The target was a RusA-like crossover junction endodeoxyribonuclease from Actinomyces. Its site comprised a helical face, an adjacent strand and a loop bearing exposed hydrophobic side chains.

Target sequence: MTTNAITTGAGVLVWEAPMRLAAADVLTGNGRDGRREKIRKTRAIRTVAEATARYRRAPHLHRARIVIGVDYPDRRRRDIHNLHWTVKPLVDGLTRAGLLPDDDDRHLDGITLQPSGRLSPKILGQRTYTFHIHVYQEPQP

The binder was a 115-residue nanobody (VHH), with this starting sequence: QLQLVESGGGLVQAGGSMRLSCAASRNIIPHYVGWHRQAPGKQRELVAKIHIPLISYADSVKGRFTISRDNTKNTVYLQMNSLKVEDTAVYYCAATKTWEAEEYWGQGTQVTVSS

Predicted structure:
């Protein structure tokens, strides 16, 4: 059942879910999307994240720390920090599903984004990224 | 298990219109859903997709094809206008959940565009 000892920090892993996006739907900040298309993708990522959290029954927590492992579609060299464009609406979607009351400093202890070392498969003929979301509940004072 | 059934294919003259339907056996709201096609001797290609609320099209069909969904009927549609002979193919409905790797495919429906 539990993989509680594998986390970074002192918190307890309380929820995890994978979330897959077609590579064309991922925002990296250095793509060629216009402003209108970035807005559309931001909304889509938020909606998919909210649905994932609701369907996978994410808990309702007062405080949490989030670690996201990333499976890339290939072995090309990438700067993982460019994925903050995707991670921001992803976390907002989790918040909308009720994971946290708000995603500010009072409730979100941090987001760690790291490569997993694995590749994301093609699905329906499309290259994908997989975001492995891990949510840790921190001890309360 | 999710089942997908296409309908609406057939023979149509170039310049004509046709609507394909893809009926799902259960709720598909959190799913990626798309239409793919395969012409004789060619690789299967994505034609149109819905991944809430993102809709996208292959360049070859932009402005001519419209994908839509009716969530009350668990059905996805592909409206095809201004059809060309090059649109002749077997059209497949496909879906996957965003948190699974499993692909669900329909049996396909033949669309034949005559000149």
């Amino acid at each position: 059942m539990t993989t509680n000892a594998i986390t970074t920090g002192a918190g307890v892993l309380v929820w995890e879910a994978p979330m897959r996006l077609a590579a064309a739907d991922v925002l990296t900040g250095n793509g060629r999307d216009g402003r209108r298309e970035k807005i559309r993708k931001t909304r889509a990522i938020r909606t998919v994240a909210e649905a994932t959290a609701r369907y996978r029954r994410a808990p309702h927590l007062h405080r949490a720390r989030i670690v996201i492992g990333v499976d890339y579609p290939d072995r090309r060299r990438r700067d993982i920090h460019n994925l903050h464009w995707t991670v921001k609406p992803l976390v907002d979607g989790l918040t909308r599903a009720g994971l946290l009351p708000d995603d500010d400093d009072r409730h979100l202890d941090g987001i760690t984004l790291q490569p997993s070392g694995r590749l994301s498969p093609k699905i329906l003929g499309q290259r994908t990224y997989t975001f492995h979301i891990h949510v840790y509940q921190e001890p309360q004072p | 298990q999710l089942q997908l059934v296409e309908s609406g294919g057939g023979l149509v003259q170039a310049g004509g219109s046709m609507r394909l339907s893809c009926a799902a056996s259960r709720n598909i709201i959190p799913h990626y859903v798309g239409w793919h096609r395969q012409a004789p001797g060619k690789q299967r290609e994505l034609v149109a997709k819905i991944h809430i609320p993102l809709i996208s099209y292959a360049d070859s069909v932009k402005g001519r094809f419209t994908i839509s969904r009716d969530n009350t009927k668990n059905t996805v549609y592909l409206q095809m206008n201004s059809l060309k002979v090059e649109d002749t193919a077997v059209y497949y409905c496909a879906a996957t959940k965003t948190w699974e790797a499993e692909e669900y495919w329909g049996q396909g429906t033949q669309v034949t565009v005559s000149s």

All structures and changes in binding were predicted computationally, and none was measured at the bench. Residues were numbered sequentially along each chain, not by an antibody scheme.

In the starting model, the binder's CDR2 lay against the target helices, while CDR3 paired with the strand at target R20 and reached the helix around Y55. CDR1, CDR3 and framework residues gathered around L124 in the target loop. Each variant was built on, and compared with, the best design so far, termed the baseline.

T96P versus the baseline gave the baseline a large advantage in predicted binding. T96 in CDR3 had rested against target I123 and L124, whereas the proline variant could not be placed reliably. Proline lacks an amide hydrogen and restricts the backbone, so it may have distorted CDR3.

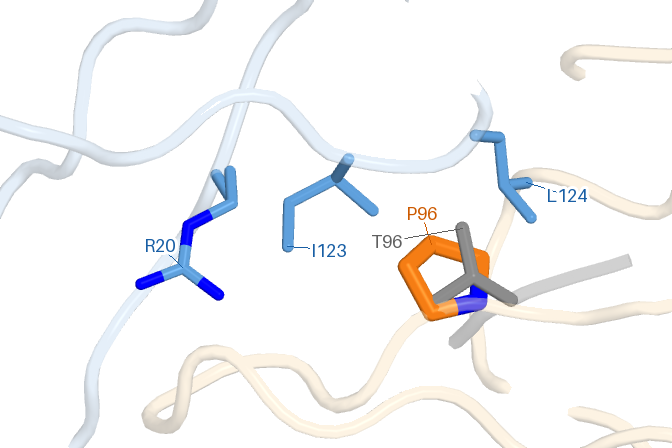
T96P, with the old side chain in gray, the new one in orange and target R20, I123 and L124 in blue. Only one of the repeated predictions is pictured each time, with dashes for its possible hydrogen bonds; the text goes by what most predictions agree on, which may be fewer bonds.

Y32K/I55E was predicted to make the binder hold the target much less tightly. Y32 in CDR1 had contacted target L124 and hydrogen-bonded to Q126, while I55 in CDR2 only grazed target R40. No dependable binding mode emerged with charges at both positions. Loss of the aromatic ring was a plausible cause, but the two swaps were not separated.

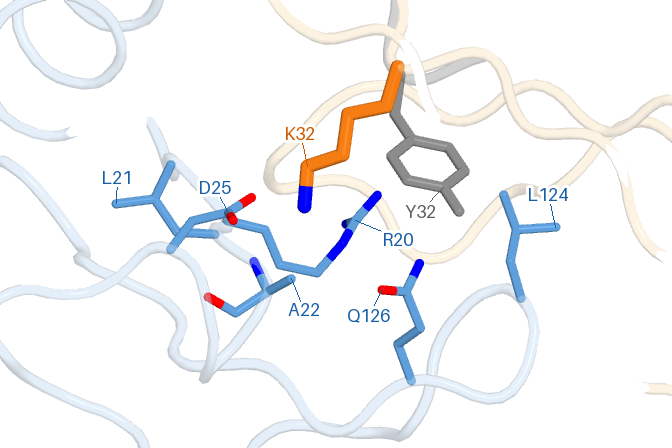
Y32K superimposed on the earlier pose, near target L21, A22, D25, L124 and Q126.

Against the baseline, E103W was expected to yield a far poorer binder. E103 in CDR3 had lain against target I123 and L124 and hydrogen-bonded to the L124 backbone. The variant's position on the target was uncertain, perhaps because a bulky indole could not reproduce the carboxylate's polar contact.

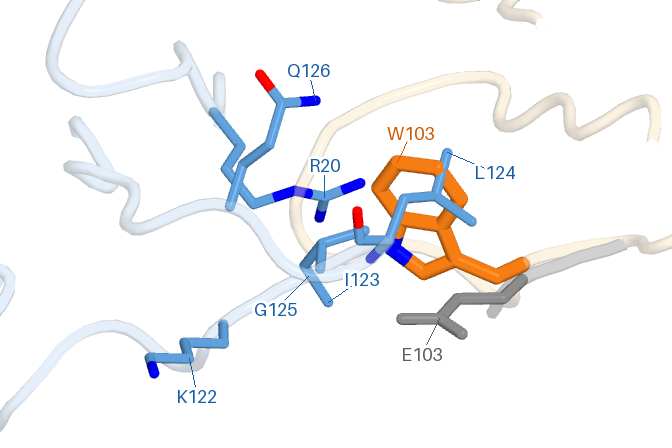
E103W superimposed on the earlier pose, beside target R20 and K122 through Q126.

For I55P/E103K, the predicted outcome was a large loss of affinity. No convincing complex remained to preserve binder E103's bond to the target loop or I55's marginal contact with target R40. Lysine reversed the charge and could not accept a hydrogen bond, although proline in CDR2 may also have contributed.

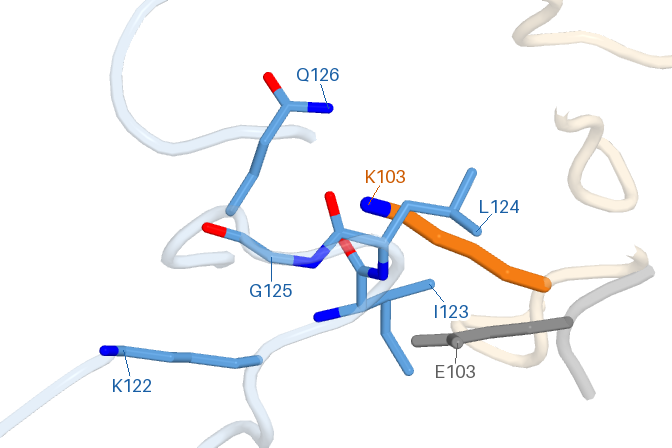
E103K overlaid on the earlier pose, with target K122 through Q126.

Between L54G/T96S and the baseline, predicted binding strongly favored the baseline. Binder L54 had touched target D25, and T96 had touched target I123 and L124, but the variant had no well-defined placement. Both swaps removed nonpolar surface, and glycine may also have loosened CDR2; neither could be blamed alone.

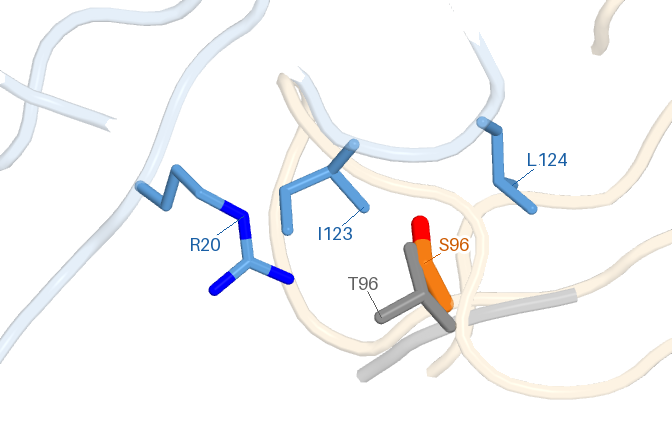
T96S overlaid on the earlier pose, with target R20, I123 and L124.

Put simply, H51L made the modelled binder grip the target much more tightly. Both histidine and leucine at this CDR2 position contacted target V48, and the wholly nonpolar leucine probably suited that valine better. The interface also shifted. Binder Y32 gave up its contact with target L124 and its hydrogen bond to Q126, instead meeting L21 and bonding to the A22 backbone. Binder P30 gained target A51, while I52 lost target T47. H51L was carried forward as the baseline.

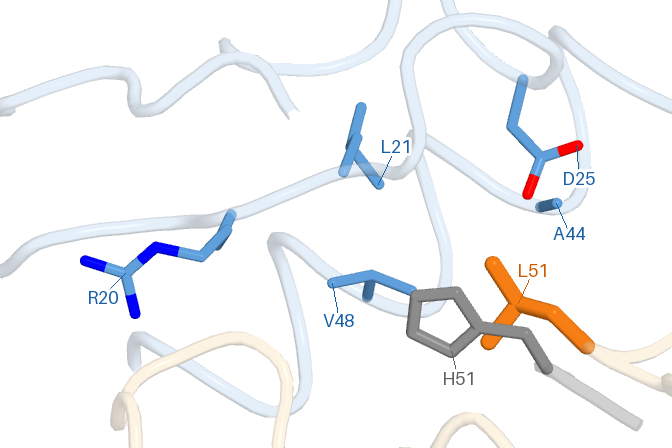
H51L among target R20, L21, D25, A44 and V48.

Relative to this new baseline, W99M was predicted to leave a much weaker binder. W99 in CDR3 had covered target A51, T52, Y55 and R56. Methionine kept the last three and added a backbone hydrogen bond to R56, but lost A51. Elsewhere, target D25 exchanged its contacts with binder Y32 for one with L51, and binder A94 left target L124. A slender, flexible chain apparently could not replace the broad ring on this helix.

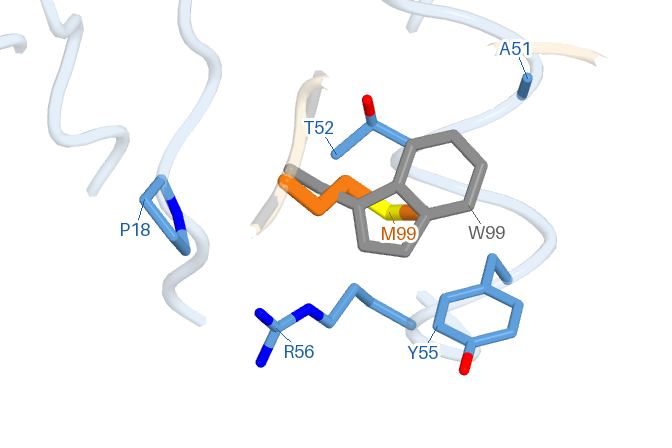
W99M with target P18, A51, T52, Y55 and R56.

The computed outcome for L54M was a loss of affinity. L54 in CDR2 had by now been contacting target D25, R40, K41 and A44, of which methionine retained only D25 and K41. Branched leucine may have filled this space better. New contacts elsewhere, including binder I52 with target T47 and binder W99 with target P18, did not compensate.

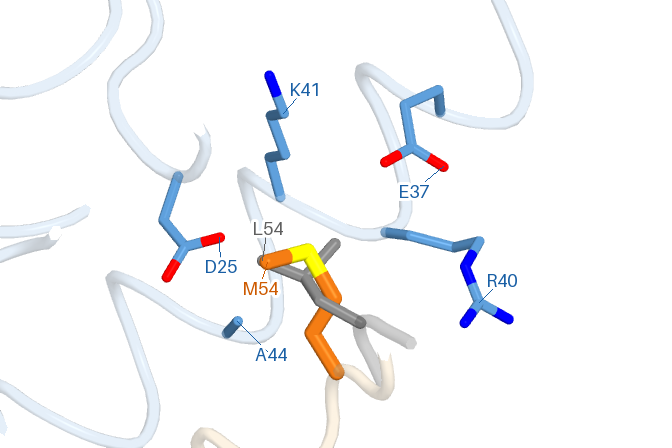
L54M with target D25, E37, R40, K41 and A44.

A95F versus the baseline was roughly a tie in predicted binding. Alanine and phenylalanine at this CDR3 position both only brushed target L124, suggesting that the ring added little to the interface. Binder L51 gained target D25 and A44, and P30 lost target A51. The swap was not kept.

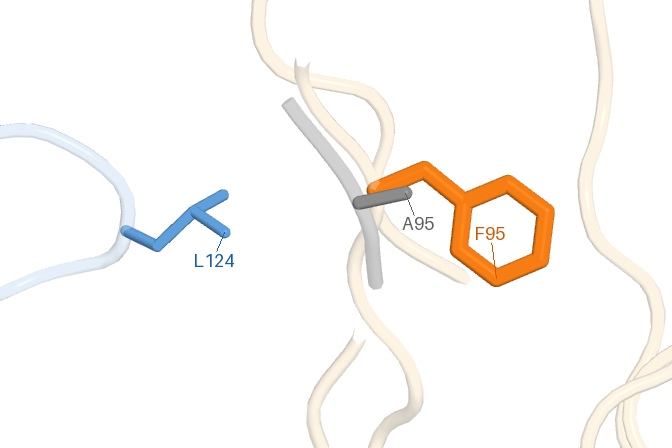
A95F beside target L124.

With A101T, the binder was expected to hold the target about as before. A101 in CDR3 had lain at the fringe of target R20 and I123. Threonine made fuller contact with I123, and binder W99 reached target P18, but these additions seemingly mattered little. The baseline was retained.

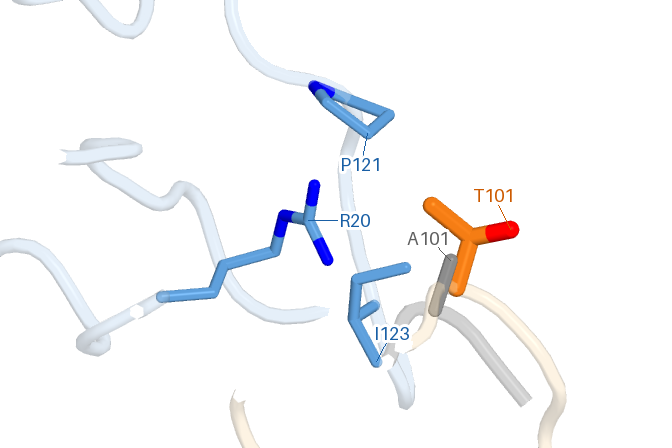
A101T with target R20, P121 and I123.

Against the baseline, P53L/T98S was predicted to produce a better binder. P53 in CDR2 had contacted target R40, R43 and A44; leucine only skimmed R40, while neighboring binder I52 settled against target A44 and T47. In CDR3, serine lost threonine's contact with target V48, kept the backbone pairing with target R20 and added another hydrogen bond to the R20 backbone. Either a freer CDR2 or improved strand pairing could have accounted for the gain. Both swaps joined H51L in the baseline.

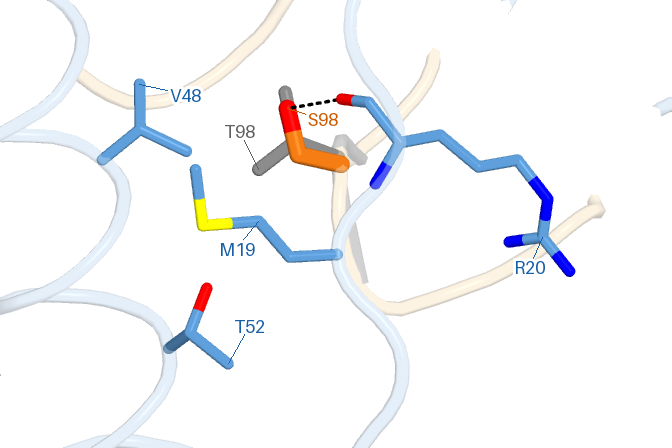
T98S with target M19, R20, V48 and T52.

For W99M on this updated baseline, the prediction was a large drop in affinity. Tryptophan had spanned target A51, T52, Y55 and R56, with a backbone hydrogen bond to R56. This time the methionine variant could not be positioned with confidence, consistent with the indole serving as an anchor.

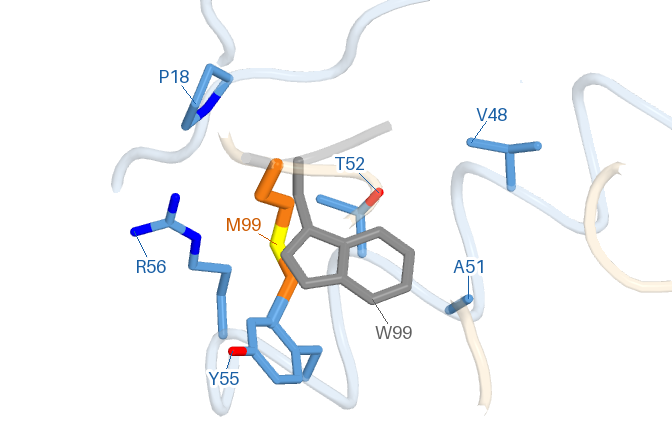
W99M with target P18, V48, A51, T52, Y55 and R56.

Comparing W99S/E103D with the baseline gave the baseline a wide lead in predicted binding. Serine surrendered tryptophan's helix contacts and scarcely reached target P18 and R56. Aspartate preserved both the contact with target L124 and the hydrogen bond to its backbone, although binder A94 and W105 lost L124 and Y32 gained target I123. The contacts pointed toward W99S as the likelier cause, without clearing E103D.

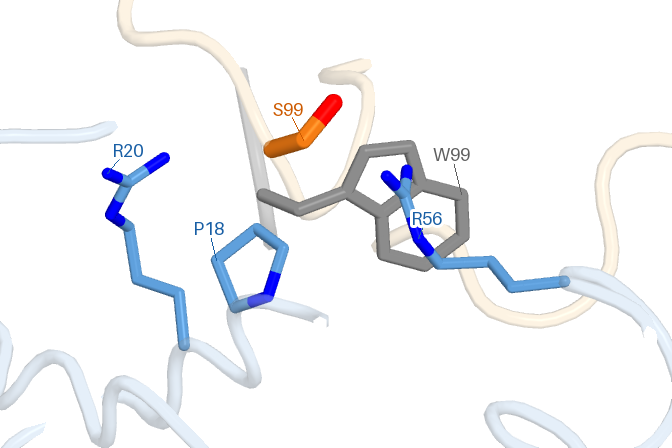
W99S, with the old binder superimposed on the new pose, near target P18, R20 and R56.

L54M, repeated on the current baseline, was predicted to loosen the binder's hold. Methionine kept target D25, K41 and A44 but lost R40. Since R40 was lost in both backgrounds, leucine's shape seemed better suited to reaching all four residues.

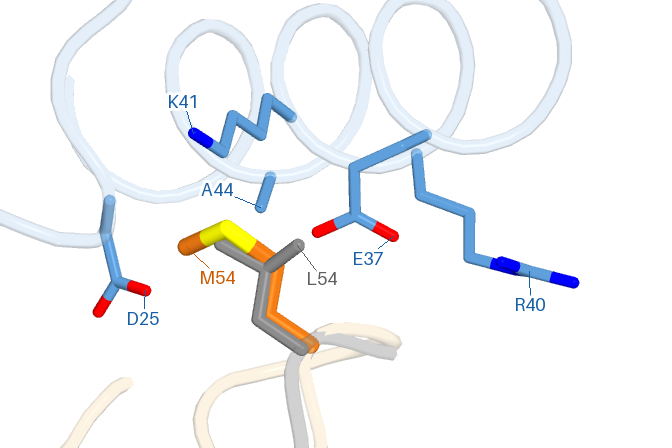
L54M among target D25, E37, R40, K41 and A44.

Relative to the baseline, A94F was computed to give a far poorer binder. Both side chains at this CDR3 position contacted target L124, but with phenylalanine, binder E103 lost its hydrogen bond to the L124 backbone. The larger ring may have crowded the space that received the target loop.

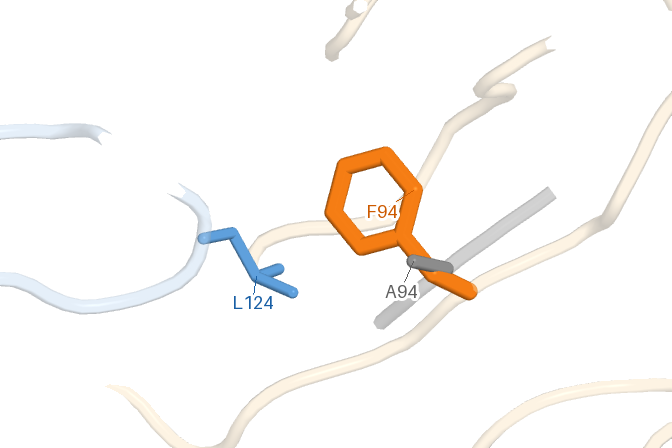
A94F beside target L124.

For I52V/W99M, the predicted result was reduced affinity. Valine in CDR2 preserved isoleucine's contacts with target A44 and T47. Methionine held only target T52 and Y55, losing A51 and both interactions with R56, while binder K49 gained target Q126. The penalty was smaller than for W99M alone, so I52V may have softened it, though the contacts did not show how.

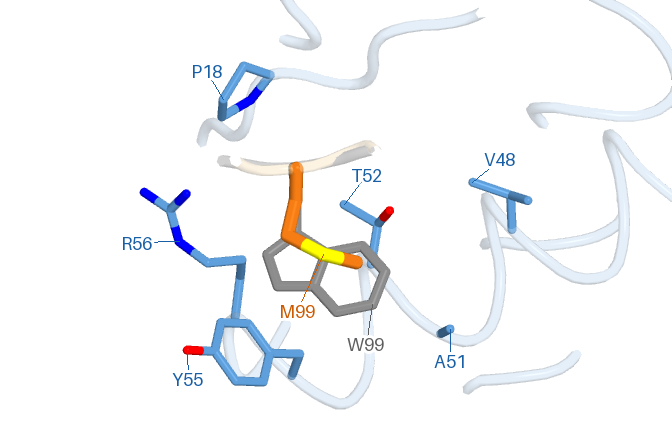
W99M in the double variant, with target P18, V48, A51, T52, Y55 and R56.

W99Y versus the baseline left the baseline far ahead in modelled binding. Tryptophan's seat on target A51, T52, Y55 and R56 gave way to an unresolved binding mode. Aromatic character alone therefore appeared insufficient, and the size and shape of the fused ring probably mattered.

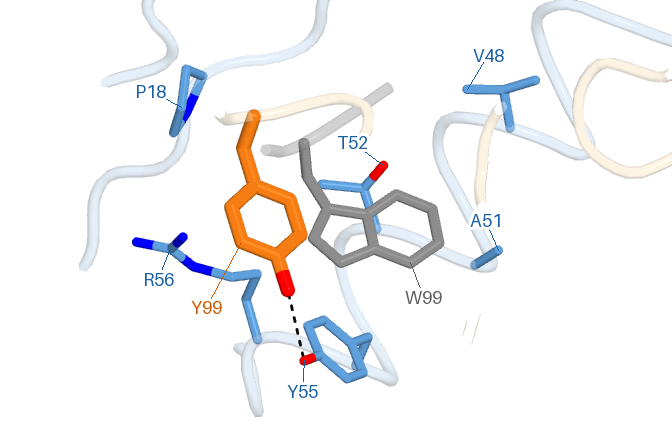
W99Y with target P18, V48, A51, T52, Y55 and R56.

The best design overall was H51L/P53L/T98S, which had a confidently modelled interface and was predicted to bind far better than the starting nanobody.

Final sequence: QLQLVESGGGLVQAGGSMRLSCAASRNIIPHYVGWHRQAPGKQRELVAKILILLISYADSVKGRFTISRDNTKNTVYLQMNSLKVEDTAVYYCAATKSWEAEEYWGQGTQVTVSS

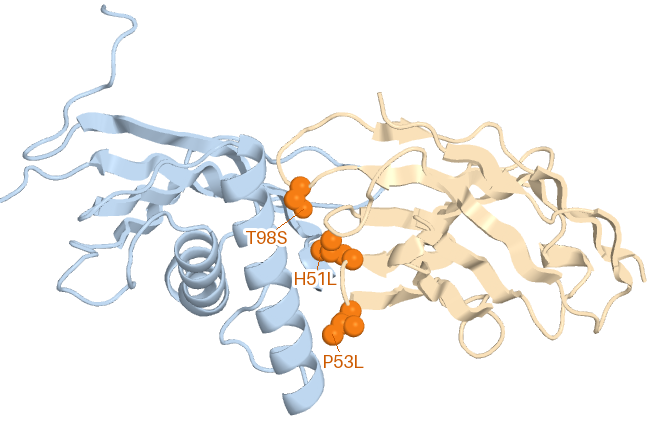
The final complex, with the target in pale blue, the binder in pale orange and the H51L, P53L and T98S side chains as orange spheres.

Taken together, the predictions favored a binder that engaged all three parts of the site. On the helices, they favored tryptophan at binder position 99 across target A51, T52, Y55 and R56, leucine at 51 against target V48, and leucine at 54 among target D25, R40, K41 and A44. An aliphatic residue at 52 covered target A44 and T47, and binder K49 formed a salt bridge with target D25. Along the strand, the preferred design hydrogen-bonded to target R20 through S98 and the E100 backbone, and set Y32 against target L21, A22 and D25. Serine at 98 was supported only in combination with leucine at 53. At the loop, target L124 was enclosed by binder H36, a small A94, T96 and W105, with E103 bonding to its backbone.

The predictions disfavored methionine or tyrosine at binder position 99, methionine at 54, a bulky ring at 94 or 103, and proline at 96. Lysine at 32 or 103, glycine at 54 and serine at 96 or 99 were suspect, but appeared only in paired swaps. Larger side chains at 95 and 101 were tolerated without any predicted benefit.